A nanobody against an AMP-binding enzyme from Actinomycetes: design review

The target is an AMP-binding enzyme from Actinomycetes, possibly one domain of the full protein: MIIRGGENIYPKEIEDVLVGDPAVLEAAVIGVPDETWGEVVVAYVQPRPGRTVDPTALRELCAHSLTGFKRPTAFFVVEALAKNAVGKIDKVSLRAAHAELSARS
The binder is a nanobody, numbered like the target sequentially along the chain shown, and the starting design, the first incumbent, is: QVQLQESGGGLVQPGGSLRLSCTASESLNYFIIIGWYRQISGKERELVARIRIADDRTDYSDSVKGRFTITRDNTKNTVYLQMNSLKRGDTAVYYCNAEYIDYNKAKDIWGQGTQVTVSS

Computed backbone of the complex, before any changes:
């Protein structure tokens, strides 16, 4: 659960919208710290083998399917998302990787 | 395996301009941040300019602010550094760096560099 502006945001709702794109194999939605907004929603998307995912198309899909405060502010395309021991996407390590890159600024 | 290739370096007089290109072997949408760094002879490699791919936010070192501009062209998988009003102190090897996430780990890759020489 992500809290933005006093509202609860559930990553699964957004992830379900993103996997509706036929080029998307899996999606991981996380909340990350933001200097301006406190916390923002970002999406990491793994394409299906041989497919290309267009972040502009994902943004449009979210705009049609989600109210504005639920929409990710950024869409990142990755080759693979690591899984934890129980086979779920490992959001702890993903959030840590995101934080590492943000700290390099 | 992602690769970066810089081009556009050369010899230029003080006050001149050059445009550097950094072309990636993959779509720019796979990267989080792409930046230009430089190594002045005898010095440590330092940030020049960087661009965040998701939203085009840019950051510049104070020494180049107002003179250099970083931009990108997704159709060519290329990030540019427009360098105007070049000074002798801008002489360096310029490197492109791209940061990405691979299997939930932060990683980066460097190009081989391109020489910029500002001399009369």
């Amino acid at each position: 659960m992500i809290i933005r502006g006093g509202e609860n945001i559930y990553p699964k709702e957004i992830e379900d919208v993103l996997v509706g794109d036929p080029a998307v194999l899996e999606a991981a939605v996380i909340g990350v710290p933001d200097e301006t907004w406190g916390e923002v929603v970002v999406a990491y998307v793994q394409p299906r083998p041989g497919r290309t995912v267009d972040p502009t198309a994902l943004r449009e899909l979210c705009a049609h399917s989600l109210t504005g405060f639920k929409r990710p502010t950024a869409f990142f395309v990755v080759e693979a998302l690591a899984k934890n021991a129980v086979g779920k996407i490992d959001k702890v390590s993903l959030r840590a990787a995101h934080a590492e890159l943000s700290a390099r600024s | 395996q992602v690769q970066l290739q810089e081009s556009g370096g050369g010899l230029v007089q003080p006050g001149g301009s050059l445009r550097l290109s950094c072309t990636a072997s993959e779509s720019l949408n796979y990267f989080i941040i792409i930046g230009w760094y430089r190594q002045i002879s005898g010095k440590e490699r330092e940030l020049v300019a960087r661009i965040r791919i998701a939203d085009d936010r840019t950051d510049y070192s104070d020494s180049v602010k107002g003179r250099f501009t970083i931009t990108r062209d997704n159709t060519k998988n290329t990030v540019y550094l427009q360098m105007n009003s070049l000074k002798r102190g801008d002489t360096a090897v310029y490197y492109c760096n791209a940061e990405y996430i691979d299997y939930n780990k932060a990683k980066d890759i460097w190009g081989q560099g391109t020489q910029v020489t500002v001399s009369s």
All structures here are computed, and every change in binding is a prediction, not a measurement.

The first design makes two CDR3 mutations: asparagine in place of Asp102, which has no steady contact with the target, and glycine in place of Tyr103, whose ring packs on Ala80, Leu81 and Ala82 in a target loop. The predicted grip of the Asn102/Gly103 variant on the target neither tightens nor loosens appreciably, so the incumbent stays. Asn102 now hydrogen-bonds to the target's Glu79 and to the backbone of Ala80, while Gly103 keeps only a backbone-to-backbone hydrogen bond with Ala80. The new polar contacts may offset the lost ring.

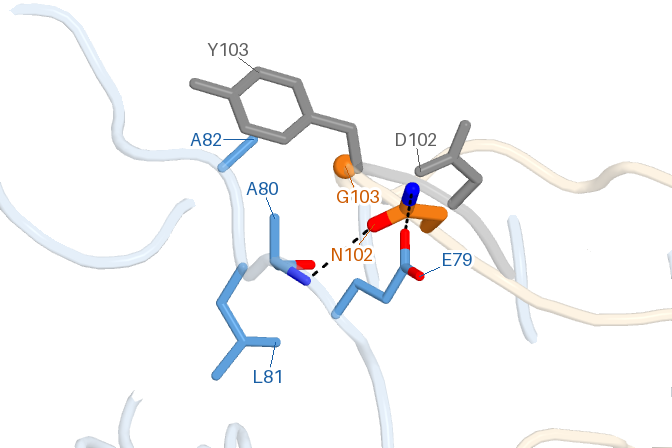
Asparagine in place of Asp102 and glycine in place of Tyr103, near target residues Glu79 to Ala82, with the old side chains gray, the new ones orange and the target blue. The close-ups each come from a single predicted structure, whose polar contacts are dashed; a bond that most other predictions lack is treated as absent in the text.

Next, leucine in place of Tyr30 in CDR1 is paired with phenylalanine in place of Ile101 in CDR3. Tyr30 packs on the target's Val77 and Glu79; Ile101 sits among Tyr44, Leu94, Ala97, His98 and Leu101. In the model, the two mutations together render the binder far less sticky toward the target, and the incumbent stays. The predicted placement is too uncertain to read contacts from, so neither mutation can be singled out and the cause stays open.

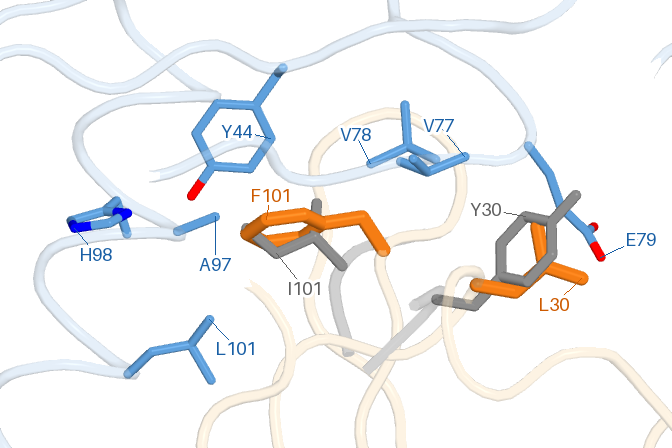
Leucine in place of Tyr30 and phenylalanine in place of Ile101, with target residues including Tyr44, Val77, Ala97 and Leu101.

This design puts glutamine in place of Asn29 in CDR1, which packs on the target's Pro55, and threonine in place of Ile101, with its broad nonpolar contacts. The variant's predicted affinity for the target decreases, and the incumbent stays. Gln29 does well by itself, packing on Thr52 and Val77 and hydrogen-bonding to the backbone of Val53. Thr101, though, only grazes Tyr44, Val78, Ala97 and Leu101. Threonine is smaller and more polar than isoleucine, which probably costs nonpolar packing.

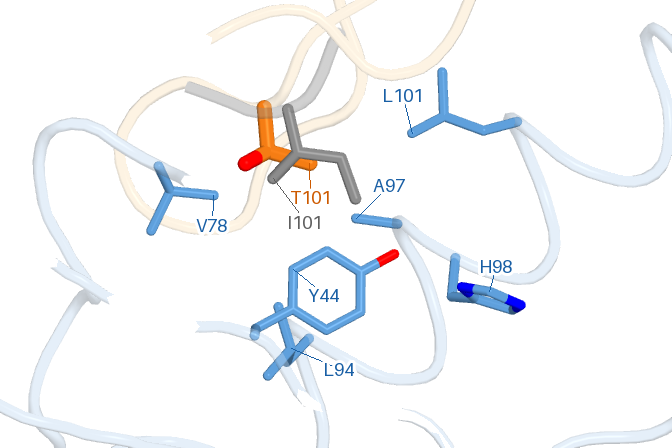
Threonine in place of Ile101, facing target residues Tyr44, Val78, Leu94, Ala97, His98 and Leu101.

Two CDR2 arginines change here: aspartate in place of Arg50, which hydrogen-bonds to the backbone of the target's Arg104, and histidine in place of Arg57, which has no steady contact. For this variant, the predicted strength of binding persists, about level with the incumbent, which stays. Asp50 forms a salt bridge with Arg104, and His57 still touches nothing steadily. Opposite charges attract, so one polar contact with Arg104 seems to stand in for another.

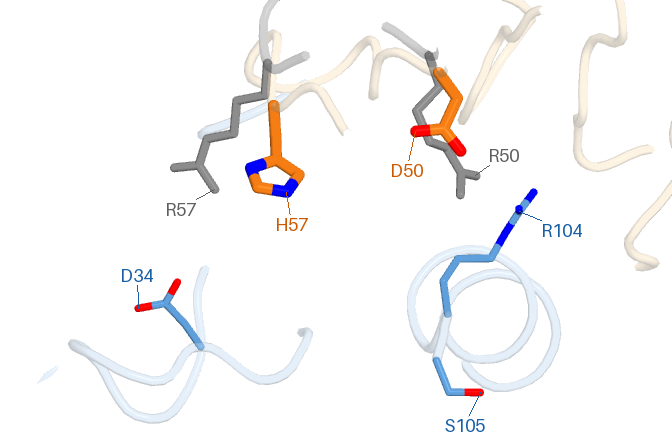
Aspartate in place of Arg50 and histidine in place of Arg57, near target residues Asp34, Arg104 and Ser105.

The next design carries aspartate in place of Tyr30, which packs on the target's Val77 and Glu79, and aspartate in place of Glu99 in CDR3, which packs on Leu101 and Arg104 and forms a salt bridge with Arg104. Against the target, this variant is predicted to perform worse than the incumbent, which stays. Asp99 keeps the salt bridge and the Leu101 contact but no longer packs on Arg104; Asp30 only brushes Val77. A small charged side chain is likely a poor substitute for a tyrosine ring beside valine, though the two mutations are not separated.

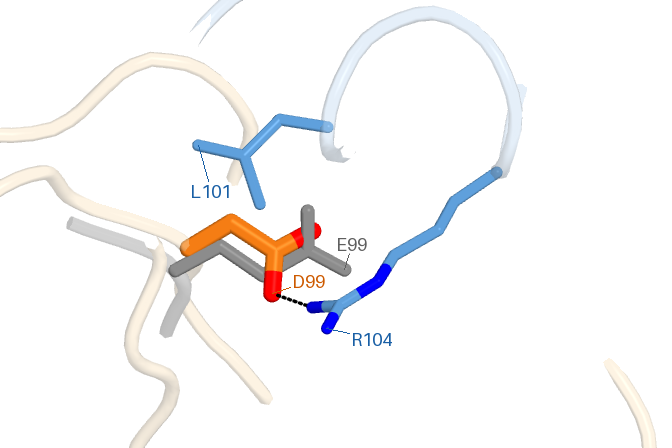
Aspartate in place of Glu99, beside target residues Leu101 and Arg104.

Glutamine now replaces Ile32 in CDR1, which packs on the target's Phe76 and Leu101, and phenylalanine replaces Glu99, giving up the salt bridge with Arg104. Honestly, the Gln32/Phe99 mutant looks like an improvement in the predictions, and it becomes the incumbent. Gln32 keeps both packing contacts and adds a hydrogen bond to the backbone of Val77. Phe99 packs on Glu100, Leu101 and Arg104. The larger nonpolar surface at 99 may repay the lost charge pair, but the credit is shared.

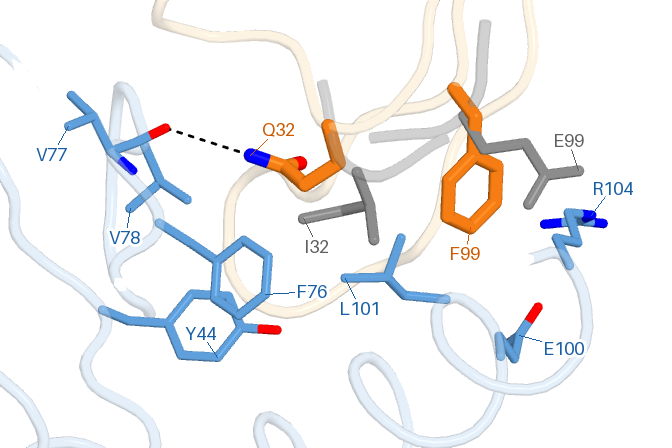
Glutamine in place of Ile32 and phenylalanine in place of Glu99, with target residues including Phe76, Val77, Leu101 and Arg104.

On that background come aspartate in place of Glu26 in CDR1, a negative residue near the target's negative Glu79, and phenylalanine in place of Asn104 in CDR3. Asn104 hydrogen-bonds to Ser93 and to the backbones of Ala82 and Asp90, and packs on Ala82, Ser93 and Leu94. The predicted grip of the Asp26/Phe104 variant on the target loosens greatly, and the incumbent stays. Asp26 still faces Glu79. Phe104 packs widely, from Leu81 to Leu94, but phenylalanine's side chain cannot hydrogen-bond as asparagine's does, a likely part of the loss.

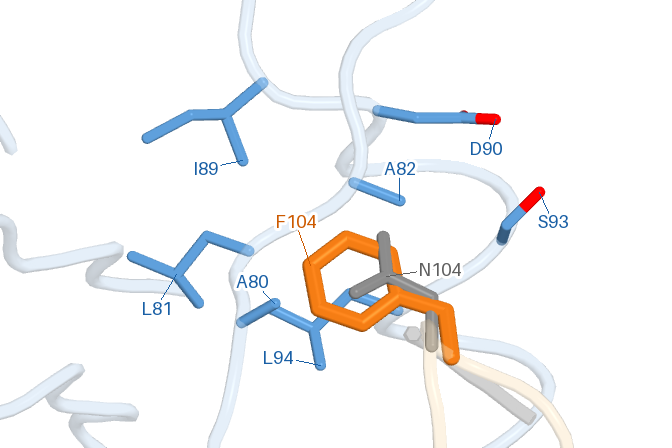
Phenylalanine in place of Asn104, among target residues Ala80 to Ala82, Ile89, Asp90, Ser93 and Leu94.

Three mutations come together here: proline in place of Arg50, which hydrogen-bonds to the backbone of Arg104 and packs on Ser105; phenylalanine in place of Tyr103, which packs on Ala80 and Ala82 and bonds backbone to backbone with Ala80; and phenylalanine in place of Ala106 in CDR3, which packs on Glu100. In the model, they render the binder far less sticky toward the target, so the incumbent stays. Phe103 keeps its predecessor's contacts, and Phe106 gains Leu101 and Arg104. Pro50 touches nothing steadily, and its side chain cannot replace arginine's hydrogen bond, which may contribute.

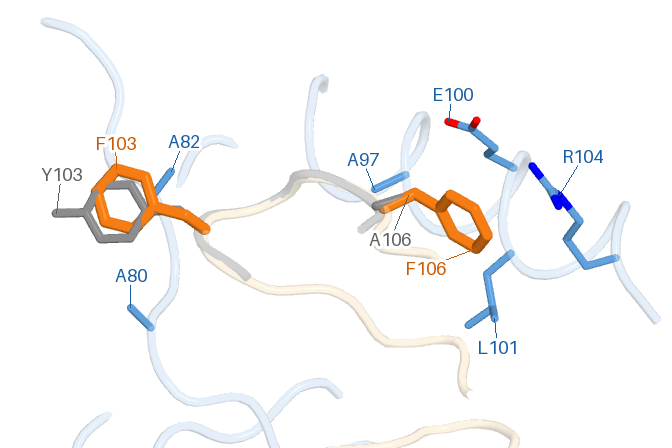
Phenylalanine in place of Tyr103 and of Ala106, near target residues including Ala80, Ala82, Glu100 and Arg104.

Proline now replaces Tyr30, which in the incumbent packs on the target's Pro47, Val77, Val78 and Glu79, and isoleucine replaces Phe99, which packs on Glu100, Leu101 and Arg104. The variant's predicted affinity for the target decreases sharply, and the incumbent stays. Pro30 barely reaches Val77, and Ile99 keeps Leu101 and Arg104 but not Glu100. Both positions trade an aromatic ring for a smaller side chain, which probably leaves less surface in contact.

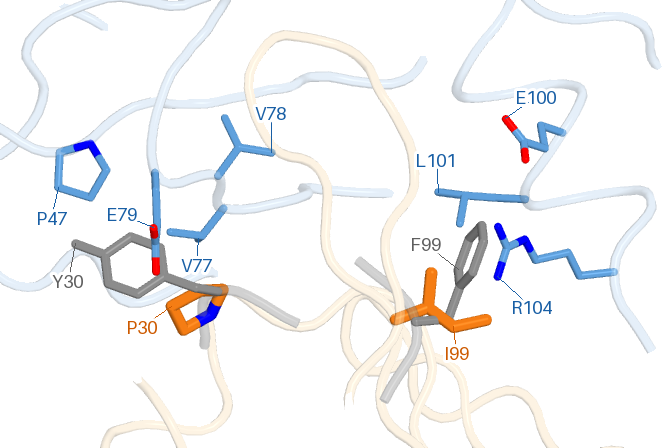
Isoleucine in place of Phe99 and proline in place of Tyr30, with target residues including Pro47, Val77, Leu101 and Arg104.

The next design has phenylalanine in place of Gln32, which packs on Phe76 and Leu101 and hydrogen-bonds to the backbone of Val77, and glycine in place of Asn104, with its hydrogen bonds to Ser93, Ala82 and Asp90. For this variant, the predicted strength of binding shrinks, and the incumbent stays. Phe32 packs on Phe76, His98 and Leu101, but Gly104 only skims Ala82, Ser93 and Ala97. Neither new side chain can make the hydrogen bonds of the old one, a plausible cost.

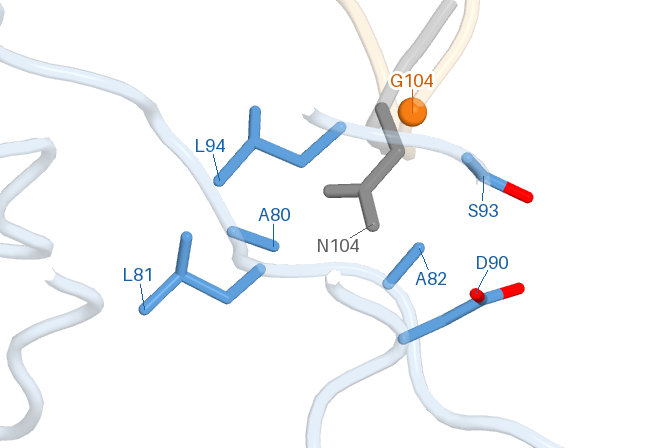
Glycine in place of Asn104, near target residues Ala80 to Ala82, Asp90, Ser93 and Leu94.

Asparagine in place of Asp102 returns, now with proline in place of Ala106. In the incumbent, Asp102 lies near the target's Glu79, a like charge, and Ala106 packs on Glu100. Against the target, the Asn102/Pro106 variant is predicted to perform better than the incumbent and replaces it. Asn102 hydrogen-bonds to the backbone of Ala80, and Pro106 packs on Ala97 as well as Glu100. Removing a negative charge beside Glu79 plausibly helps, though Pro106 may matter as much.

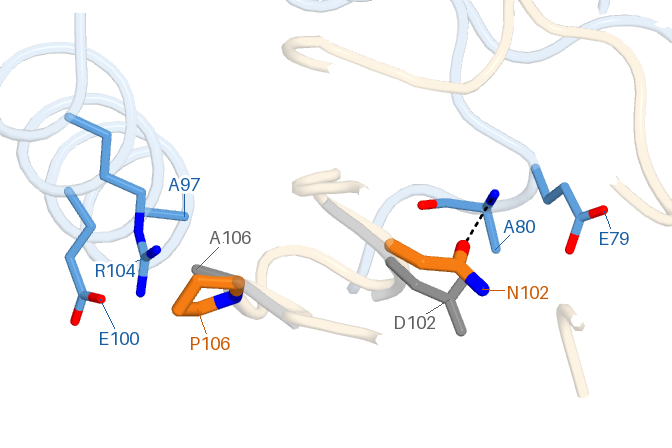
Proline in place of Ala106 and asparagine in place of Asp102, with target residues Glu79, Ala80, Ala97, Glu100 and Arg104.

This design combines aspartate in place of Asn29, which lightly touches Val53, Pro55 and Val77; threonine in place of Ile101, which packs on Tyr44 and Ala97; and phenylalanine in place of Tyr103, which packs on Ala80 and Ala82. Honestly, the triple mutant looks like a large step backward in the predictions, and the incumbent stays. Asp29 gains a backbone-to-backbone hydrogen bond with Val77, and Phe103 keeps the one with Ala80 but not the packing on Ala82. Thr101 makes only light contacts; its smaller, more polar side chain is again a likely weakness.

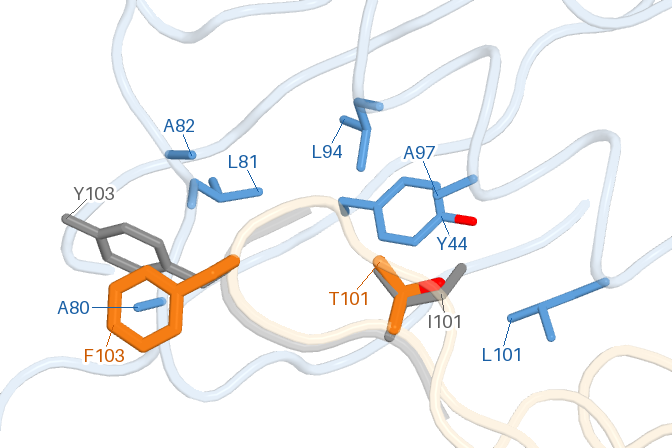
Threonine in place of Ile101 and phenylalanine in place of Tyr103, near target residues including Tyr44, Ala80, Ala97 and Leu101.

Aspartate in place of Asn29 appears again, this time with serine in place of Lys107 in CDR3, a residue without steady target contact. The predicted grip of the Asp29/Ser107 variant on the target tightens, and it becomes the incumbent. Yet Asp29 only brushes Thr52 and Val77, Ser107 touches nothing steadily, and Gln32 no longer packs on Phe76. The contacts do not explain the gain.

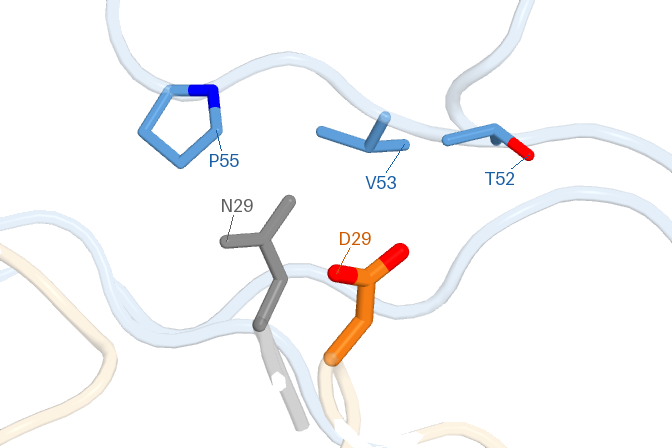
Aspartate in place of Asn29, near target residues Thr52, Val53 and Pro55.

Arginine now replaces Gln32, which hydrogen-bonds to the backbone of Val77 and packs on Leu101, and tyrosine replaces Phe99, which packs on Glu100, Leu101 and Arg104. In the model, the pair renders the binder far less sticky toward the target, and the incumbent stays. Arg32 hydrogen-bonds to Tyr44, His98 and Ser102, and Tyr99 keeps Leu101 and Arg104. Elsewhere, the binder's Asp108 loses its salt bridge with the target's Arg104, and that lost charge pairing may outweigh the new bonds.

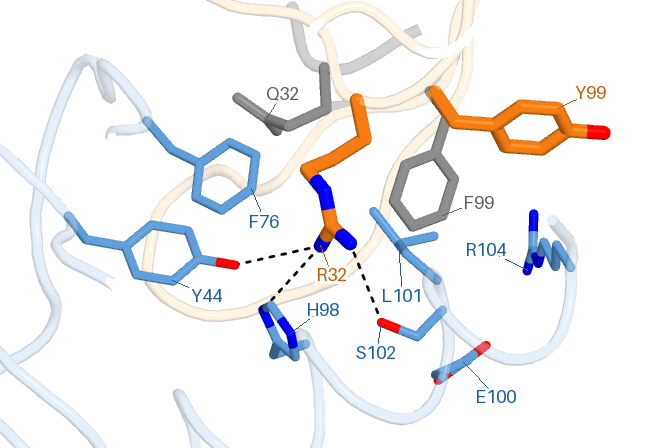
Arginine in place of Gln32 and tyrosine in place of Phe99, with target residues including Tyr44, His98, Ser102 and Arg104.

Leucine in place of Arg52 in CDR2, which barely touches the target's Ser105, is joined by glutamine in place of Asp108 in CDR3, which forms a salt bridge with Arg104. The variant's predicted affinity for the target decreases sharply, and the incumbent stays. Leu52 packs on Ser105, but Gln108 has no steady contact. Glutamine is uncharged and cannot form that salt bridge, a likely part of the loss.

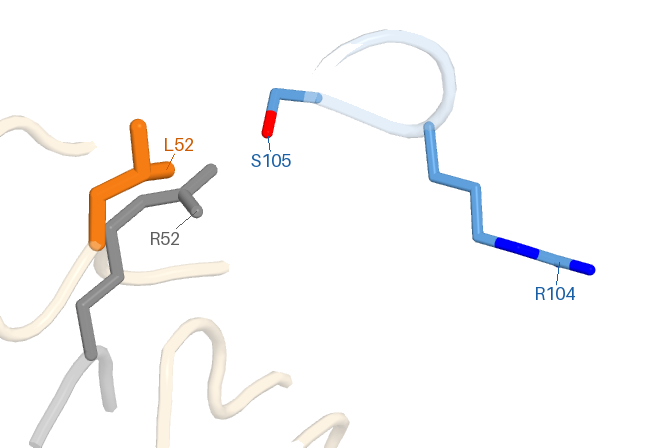
Leucine in place of Arg52, near target residues Arg104 and Ser105.

Here phenylalanine replaces Arg52, isoleucine replaces Tyr100 in CDR3, which has no steady contact, and glycine replaces Tyr103, which packs on Ala80 and Ala82 and bonds backbone to backbone with Ala80. For this variant, the predicted strength of binding grows, and it becomes the incumbent. Phe52 packs on Ser105, Ile100 still touches nothing steadily, and Gly103 keeps the backbone bond without the packing. Phe52's added contact may help, but the three mutations are not separated.

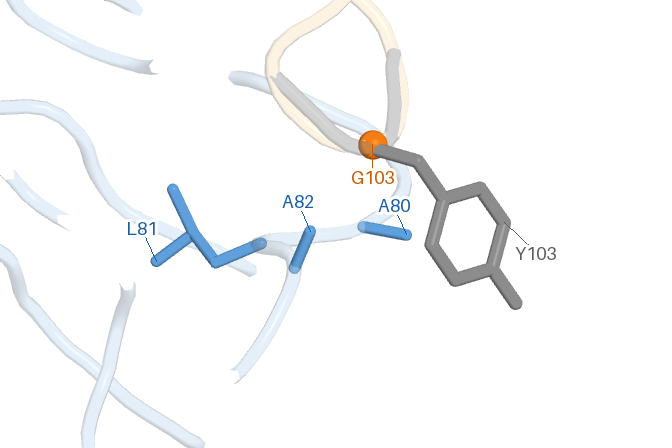
Glycine in place of Tyr103, near target residues Ala80, Leu81 and Ala82.

This last incumbent is the overall best, predicted to bind far better than the starting design: QVQLQESGGGLVQPGGSLRLSCTASESLDYFQIIGWYRQISGKERELVARIFIADDRTDYSDSVKGRFTITRDNTKNTVYLQMNSLKRGDTAVYYCNAFIINGNKPSDIWGQGTQVTVSS

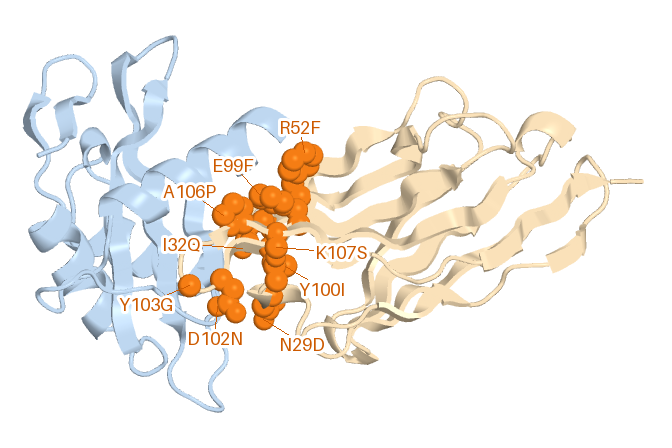
The whole final complex, with the target pale blue, the binder pale orange and the side chains that differ from the start shown as orange spheres.

The predictions favor a binder that pairs nonpolar packing with a few well-placed polar contacts. In CDR3, they favor isoleucine at 101, against Tyr44, Ala97 and Leu101; both designs with threonine there lose ground, as does the one with phenylalanine, always alongside other mutations. Phenylalanine suits 99, over Glu100, Leu101 and Arg104, and designs with aspartate, isoleucine or tyrosine there fare worse. Asparagine at 104 is worth keeping for its hydrogen bonds to Ser93 and the backbones of Ala82 and Asp90, since neither a larger ring nor glycine holds up. Aspartate at 108 pairs with Arg104.

In CDR1, tyrosine at 30 suits the patch around Pro47 and Val77, and leucine, aspartate and proline all appear in weaker designs. Glutamine at 32 combines packing with a hydrogen bond to Val77's backbone. In CDR2, position 50 needs a polar partner for Arg104, either arginine or aspartate, while phenylalanine at 52 is promising but unproven alone.

Near Glu79, asparagine at 102 looks safer than another negative charge. Position 103 tolerates glycine, which suggests that its backbone bond to Ala80 matters more than a side chain. What to avoid, on these predictions, is shrinking the nonpolar contacts at 30, 99 and 101, or giving up the polar ones at 104 and 108. Most of these mutations were tried in combination, so single changes at 29, 52, 106 and 107 would be the most informative checks.